The starting design was a 77-residue minibinder, modelled against a Roadblock/LAMTOR2 domain-containing protein from a Xanthomonadales bacterium.

The target's sequence was: MSEKDLLVELKRVLNDYLGNVSSTESVFIATLDGHLLLDRSRFEHPLGQVSPMAGSVLGISETLASQLLKQTLQDNIVIMDKNILGLFKVQDKEDSLFFGVICDRLVNLGKMITFAKITTKEINKVLDEQNLM

The binder began as: NEYIYYSSDGGDSLYSIEEAEEIMDSHVESSLSLGISKKTIIKRLKGLVKILAALIPPSQRKKLIEIYNRLKKELEQ

Here is the predicted structure of the unmutated complex.
Amino acid sequence: MSEKDLLVELKRVLNDYLGNVSSTESVFIATLDGHLLLDRSRFEHPLGQVSPMAGSVLGISETLASQLLKQTLQDNIVIMDKNILGLFKVQDKEDSLFFGVICDRLVNLGKMITFAKITTKEINKVLDEQNLM
Amino acid sequence: NEYIYYSSDGGDSLYSIEEAEEIMDSHVESSLSLGISKKTIIKRLKGLVKILAALIPPSQRKKLIEIYNRLKKELEQ
Repeated sequence: MSEKDLLVELKRVLNDYLGNVSSTESVFIATLDGHLLLDRSRFEHPLGQVSPMAGSVLGISETLASQLLKQTLQDNIVIMDKNILGLFKVQDKEDSLFFGVICDRLVNLGKMITFAKITTKEINKVLDEQNLM
Repeated sequence: NEYIYYSSDGGDSLYSIEEAEEIMDSHVESSLSLGISKKTIIKRLKGLVKILAALIPPSQRKKLIEIYNRLKKELEQ
């Protein structure tokens, strides 16, 4: 598969989320330490600054879940006055990525989460199609 | 309906190998400063290589793997 196909596929996956959840303002893929890798937005947000802070939120939440509550963190939902931020672990084999979503505060939360889970699976599928290593 | 969309990469731009290397170096540096184990850093670095390979020109993928192998060796010492 050509490099254009993989990048095009990843961009299509992000665009599909935007199309399926109409109140979405931004979607992005980042590393767990917060490096922004790919994004698409209906409204400009400072994703270069959001992504590193989101990585920190995930890290603290993982510590809370594993160390204090003896559970595995699934996802993080941050509800603010105008927006909801969702942070969804891609759950790739290397445990290296998360999918971030910024939606309007009035988004249907079940729809936001359901399509985010579909999107993380699609990201994994695209990355698993390459046989680099 | 057509909507106006924004993207940090400005559209279809690929990452340069230099940008990819900077991301990999930053991953290692930040992970070490947070006290993350070297085994976990290497595991996550492999995952980072997989997505970066999709974001750089295909002709640069061999260099990407060389960078990964160098960083892994440095971490294992």

The binder's opening loop ran along a target strand, with binder Tyr6 pairing backbone to backbone with target Ser41. Its first helix lay against the target's Asp33 and His35. Its second helix reached from the target's acidic Glu94 and Asp95 to a hydrophobic patch that included Leu6, Leu37 and Leu127. All structures and outcomes here were predicted by computer, and none was measured. Each new design was compared with the best so far, the baseline.

The first design changed the binder's Lys50 to Ala and Arg61 to Lys. Lys50, in the second helix, had a salt bridge with target Glu94, while Arg61, in the third, rested on target Leu132. Predicted affinity was lower. The binder could not be placed reliably, so there were no new contacts to read. Losing the charge pair was a plausible cause, but this design could not separate the two mutations.

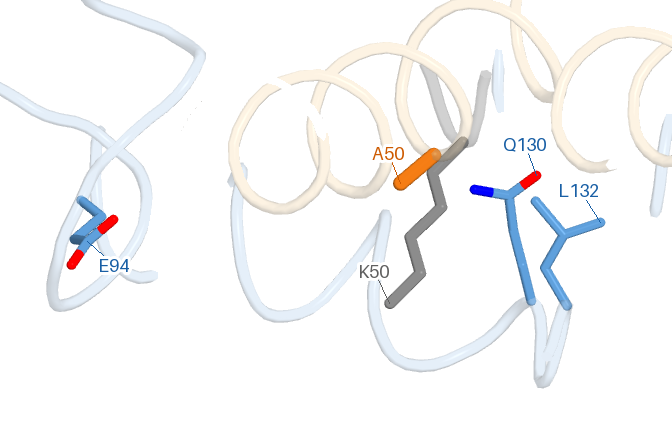
Lys50 to Ala, with the old side chain gray, the new one orange, and target Glu94, Gln130 and Leu132 blue. In every panel, a dashed line is a polar contact in that particular model; the text counts only contacts that most of the models share.

Next came His27 to Phe in the binder's first helix, where the histidine had hydrogen-bonded to target Asp33. This gave higher predicted affinity and became the baseline. The phenyl ring lay against the target's Thr31, Asp33 and Ser96, and binder Gly47 gained a backbone hydrogen bond to target Gln91. Broader packing was probably worth more here than a polar bond that competed with water.

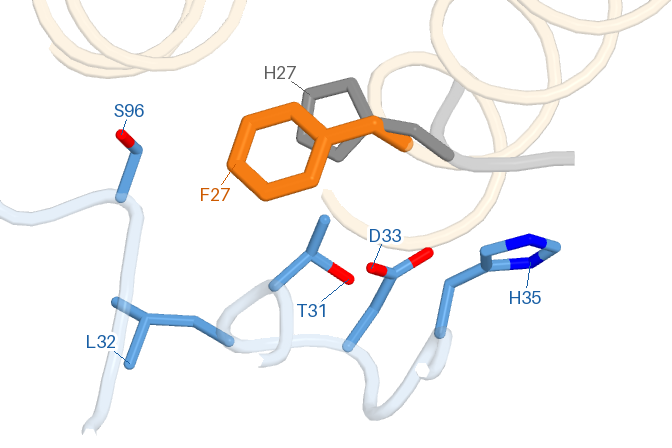
His27 to Phe, with target Thr31, Leu32, Asp33, His35 and Ser96.

In the binder's second helix, Ala54 to Ile replaced a methyl group that touched target Leu6. Predicted affinity came out higher, and the mutation was carried forward with Phe27. Isoleucine reached the target's Leu7 and Leu127 as well as Leu6, and binder Ile51 picked up target Leu10. The branched side chain seemed to fill hydrophobic space that alanine had left open.

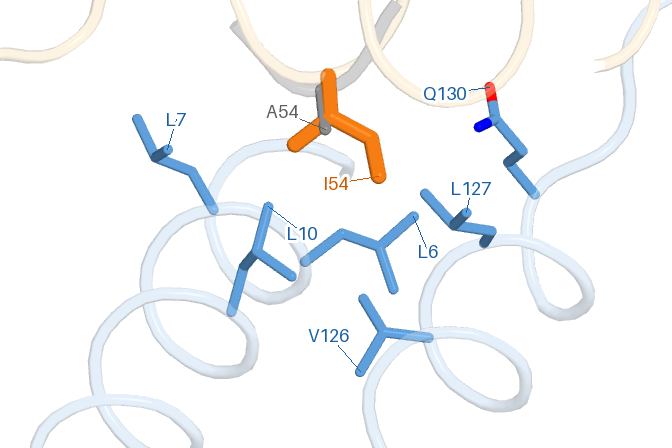
Ala54 to Ile, among target Leu6, Leu7, Leu10, Val126, Leu127 and Gln130.

One position along, Leu55 to Asn altered a binder residue that sat against target Leu37. The result was far lower predicted affinity, and the baseline stood. No dependable model of the complex emerged. Asparagine is close to leucine in size, so the likely problem was a polar amide facing a greasy side chain that could not hydrogen-bond with it.

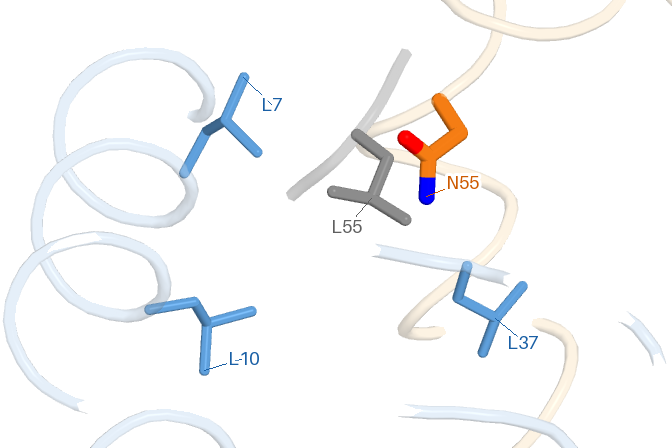
Leu55 to Asn, near target Leu7, Leu10 and Leu37.

Another design paired Ser13 to Asp, in the binder's loop, with Ile23 to Gly, in its first helix. Ser13 had only grazed target Leu7, whereas Ile23 leaned on target His35. Predicted affinity was far lower, and neither was kept. Asp13 formed a salt bridge with target Lys11, but Gly23 hardly reached the histidine, and the second helix lost backbone hydrogen bonds to target Gln91 and Ser96. Glycine may have removed a well-fitted contact and loosened its helix, though the aspartate could have shared the blame.

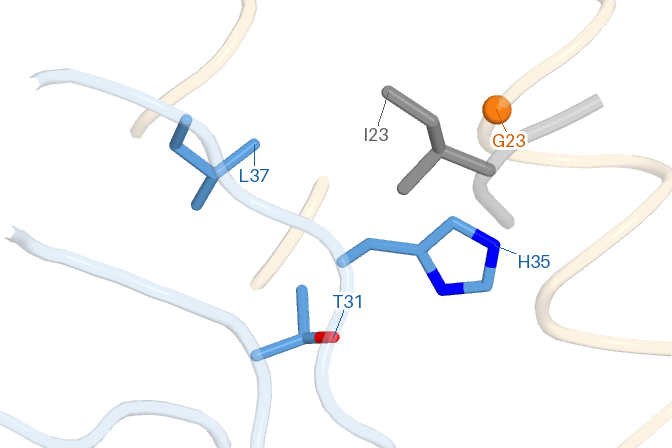
Ile23 to Gly, with target Thr31, His35 and Leu37.

Gly47 to Ala added a methyl group where the binder's second helix made its backbone hydrogen bond to target Gln91. This design had lower predicted affinity and was set aside. Alanine merely brushed target Gln91 and Ser96, without the hydrogen bond, and binder Ile54 came away from target Leu127. The helix apparently approached too closely here to leave room for a side chain.

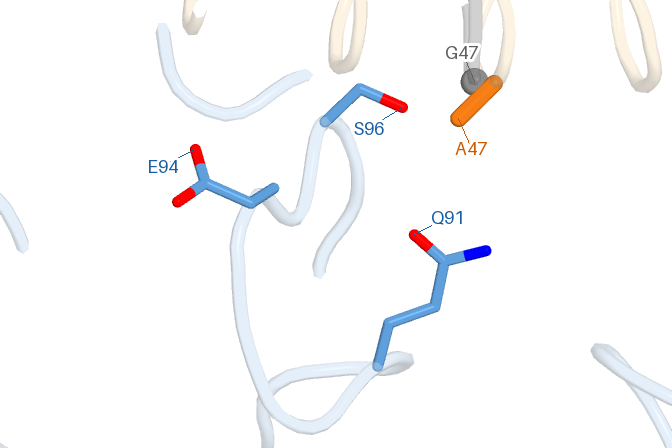
Gly47 to Ala, facing target Gln91, Glu94 and Ser96.

Back in the binder's first helix, Ser30 to Arg changed a residue lying against target Asp33. Predicted affinity was essentially unchanged, so serine stayed. Arginine touched the same aspartate without forming a salt bridge, which suggested that simply bringing opposite charges near each other was not enough.

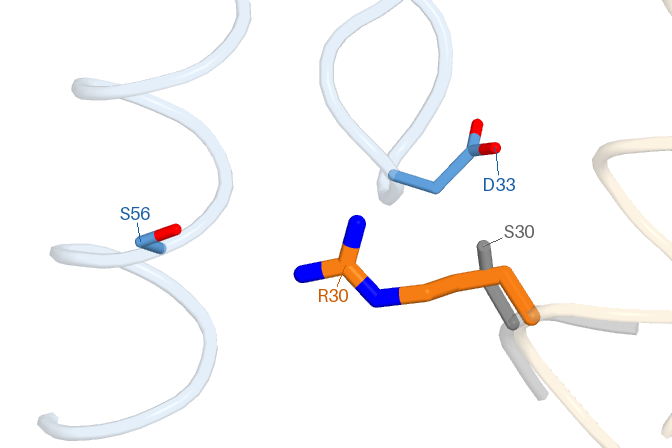
Ser30 to Arg, with target Asp33 and Ser56.

Ser26 to Arg and Lys43 to Arg then came together, in the binder's first and second helices. In the baseline, Ser26 hydrogen-bonded to target Asp33, and Lys43 lay alongside target Lys93. With this pair, predicted affinity was higher, and both joined the baseline. Arg26 only skimmed target Asp33 and His35, while Arg43 kept the contact with Lys93 and added a hydrogen bond to its backbone. That bond may have helped, as may extra positive charge near an acidic loop, but neither mutation was tested alone.

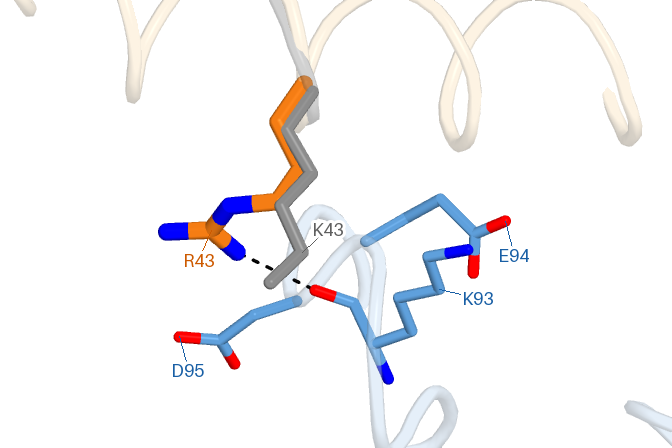
Lys43 to Arg, beside target Lys93, Glu94 and Asp95.

Val49 to Ala trimmed a residue of the binder's second helix that made only glancing contact with target Leu132. Lower predicted affinity followed, and valine was retained. Alanine's contact was just as faint, so the site itself did not explain the result. Elsewhere, contacts shifted both ways: binder Phe27 left target Ser96, for instance, while binder Ile23 met target Leu37.

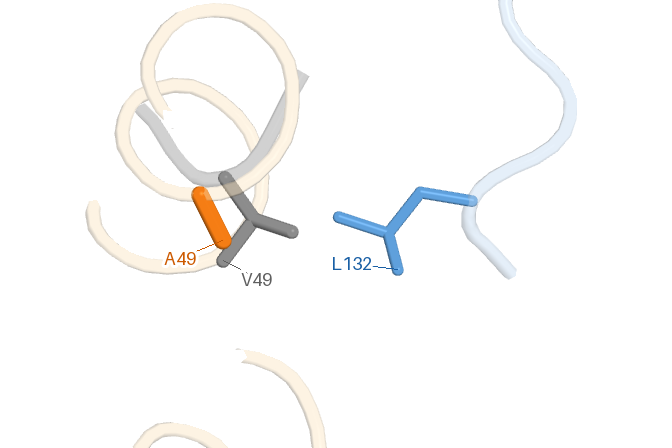
Val49 to Ala, with target Leu132.

Lys50 to Arg returned to a binder lysine that by now formed salt bridges with target Glu94 and Asp128 and touched target Leu127. Predicted affinity hardly moved, and the baseline held. Arginine kept the Asp128 bridge and a backbone hydrogen bond to target Gln130 but gave up the other contacts, while the binder's loop gained some with target Arg40. Either positive side chain appeared to serve.

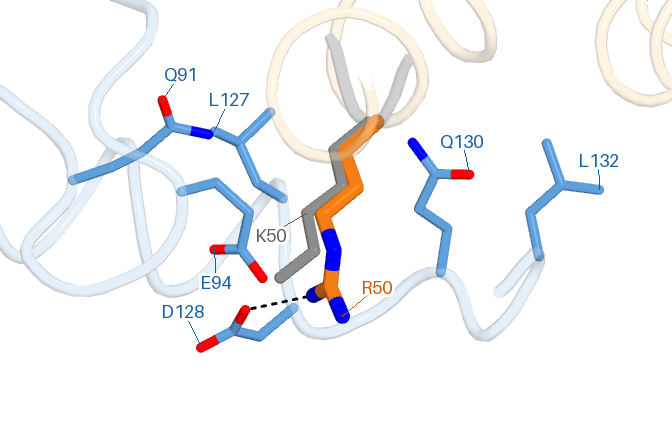
Lys50 to Arg, among target Gln91, Glu94, Leu127, Asp128, Gln130 and Leu132.

The next design combined Arg44 to Lys with Pro58 to Arg. Binder Arg44 touched target Leu32 and held target Asp95 by a salt bridge and a hydrogen bond, and Pro58, in the binder's third helix, rested on target Glu3. There was no real change in predicted affinity, and neither mutation was adopted. Lys44 lost some packing but preserved the polar bonds, and Arg58 still touched Glu3, so the contacts that mattered had probably survived.

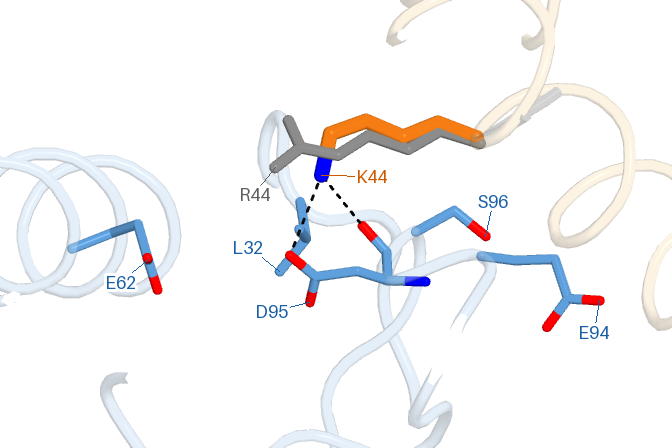
Arg44 to Lys, with target Leu32, Glu62, Glu94, Asp95 and Ser96.

Arg61 to Lys was then tried alone, in a baseline where this binder arginine lay against target Glu3. Predicted affinity stayed about level, and arginine remained. Lysine made only a faint contact with target Gln130. Such tolerance pointed to Lys50 to Ala as the costly part of the first design, although the baseline had changed since.

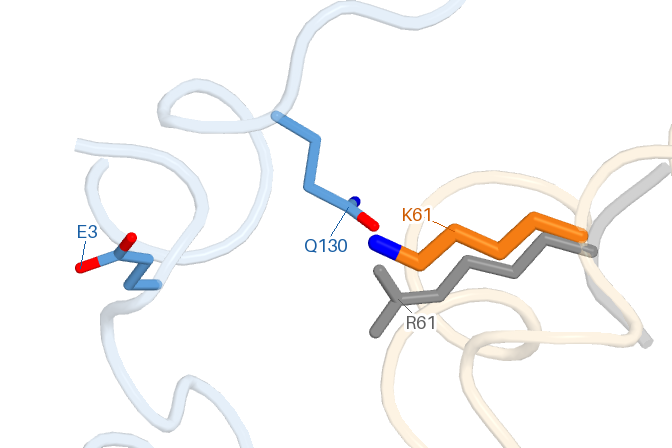
Arg61 to Lys, near target Glu3 and Gln130.

Gly47 to Ser put a small polar side chain on the binder residue whose backbone bonded to target Gln91. Predicted affinity was lower, so glycine stayed. Serine hydrogen-bonded to the target's Gln91, Asp95 and Ser96, but binder Arg44 lost its salt bridge to Asp95, and binder Arg43 its bond to target Lys93. As with alanine, making room for a side chain seemed to disturb the surrounding fit.

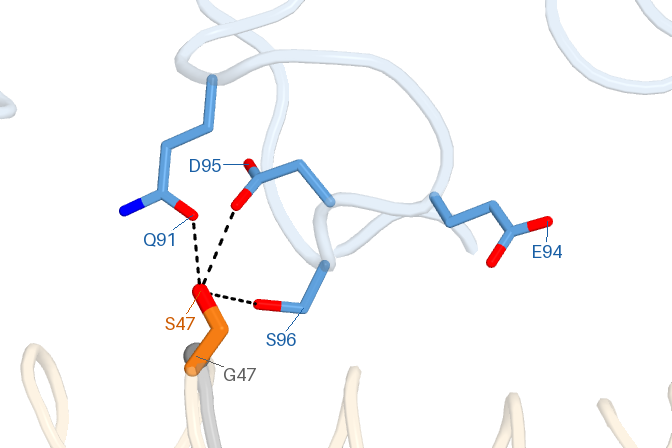
Gly47 to Ser, facing target Gln91, Glu94, Asp95 and Ser96.

Ile23 to Phe enlarged the binder side chain that leaned on target His35. The design came back with far lower predicted affinity and was dropped. The ring settled on target Leu37 instead, while binder Tyr15 lost its hydrogen bond to the backbone of target Leu36, and binder Phe27 lost touch with target Ser96. Together with the earlier glycine design, this suggested a site suited to isoleucine's size and shape.

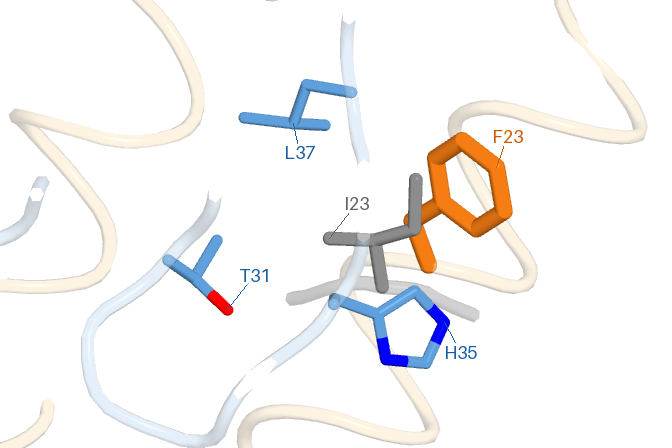
Ile23 to Phe, with target Thr31, His35 and Leu37.

Phe27 to Gln was paired with Arg43 to Ala. The binder's ring had covered target Thr31, Asp33 and Ser96, and its arginine had bonded to the backbone of target Lys93. Predicted affinity ended up far lower, and both mutations were discarded. Gln27 scarcely met the target around Thr31, and Ala43 only grazed target Glu94. Two supports had probably weakened at once, in unknown proportions.

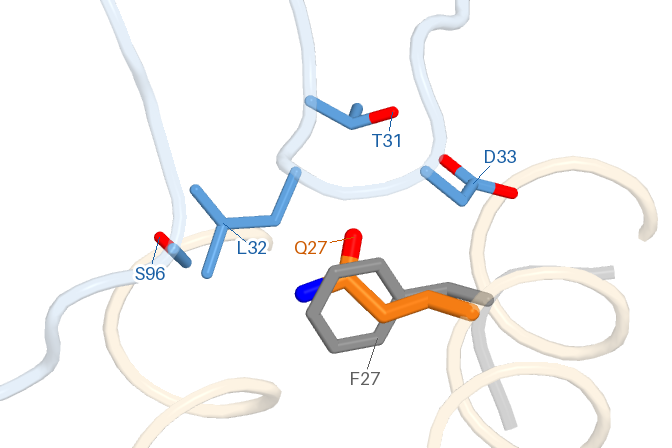
Phe27 to Gln, beside target Thr31, Leu32, Asp33 and Ser96.

In the binder's loop, Ser8 to Lys replaced a residue that hydrogen-bonded to target Asp39 through both backbone and side chain. Predicted affinity was about the same, leaving the baseline in place. Lysine found no lasting partner, but the binder's neighbouring Ser7 made new bonds to Asp39, which may have compensated.

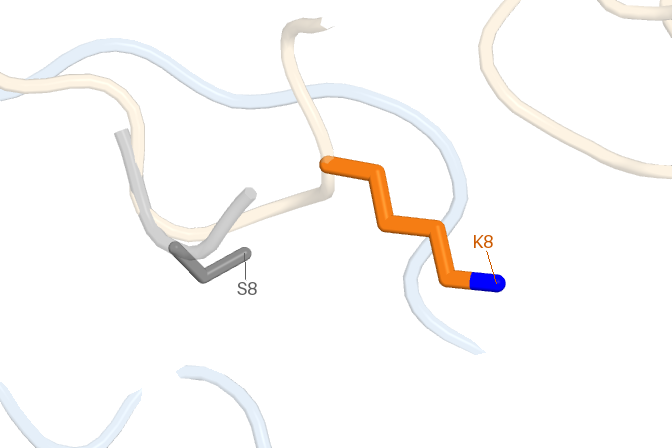
Ser8 to Lys, with the old binder laid onto the new pose and no target residue close enough to draw.

The best design overall therefore carried Ser26 to Arg, His27 to Phe, Lys43 to Arg and Ala54 to Ile. Its predicted affinity was far higher than the starting design's, and its interface was modelled with confidence.

Its sequence was: NEYIYYSSDGGDSLYSIEEAEEIMDRFVESSLSLGISKKTIIRRLKGLVKILAILIPPSQRKKLIEIYNRLKKELEQ

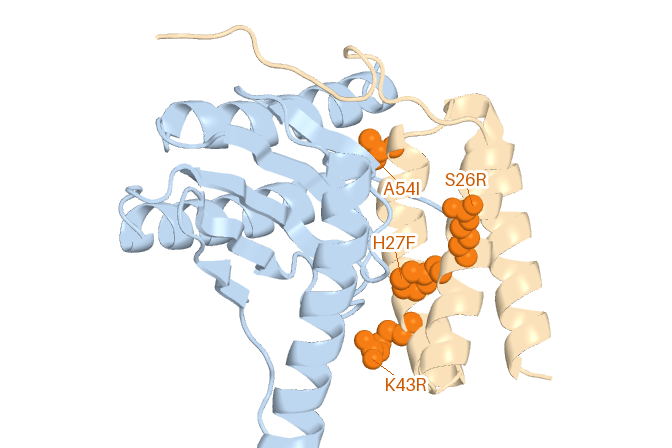
The final complex, with the target pale blue, the binder pale orange, and the side chains that differ from the start as orange spheres.

What the predictions favored against this target was a closely fitted hydrophobic face. The binder's Ile51, Ile54 and Leu55 covered the leucine-rich patch, its Phe27 laid a nonpolar ring across target Thr31, Asp33 and Ser96, and its medium-sized Ile23 met target His35. They also favored positive side chains at binder positions 43, 44 and 50, along the target loop from Lys93 to Asp95. Lysine and arginine did about equally well at 44 and 50, while the arginines at 26 and 43 were supported as a pair. Binder positions 8, 30, 58 and 61 tolerated the substitutions tried, without benefit.

The predictions argued against adding a side chain at binder position 47, making 55 polar or trimming Val49. They also disfavored phenylalanine at 23 and, less certainly, glycine there or glutamine at 27. New hydrogen bonds and salt bridges did not raise predicted affinity when they came with a poorer fit around them.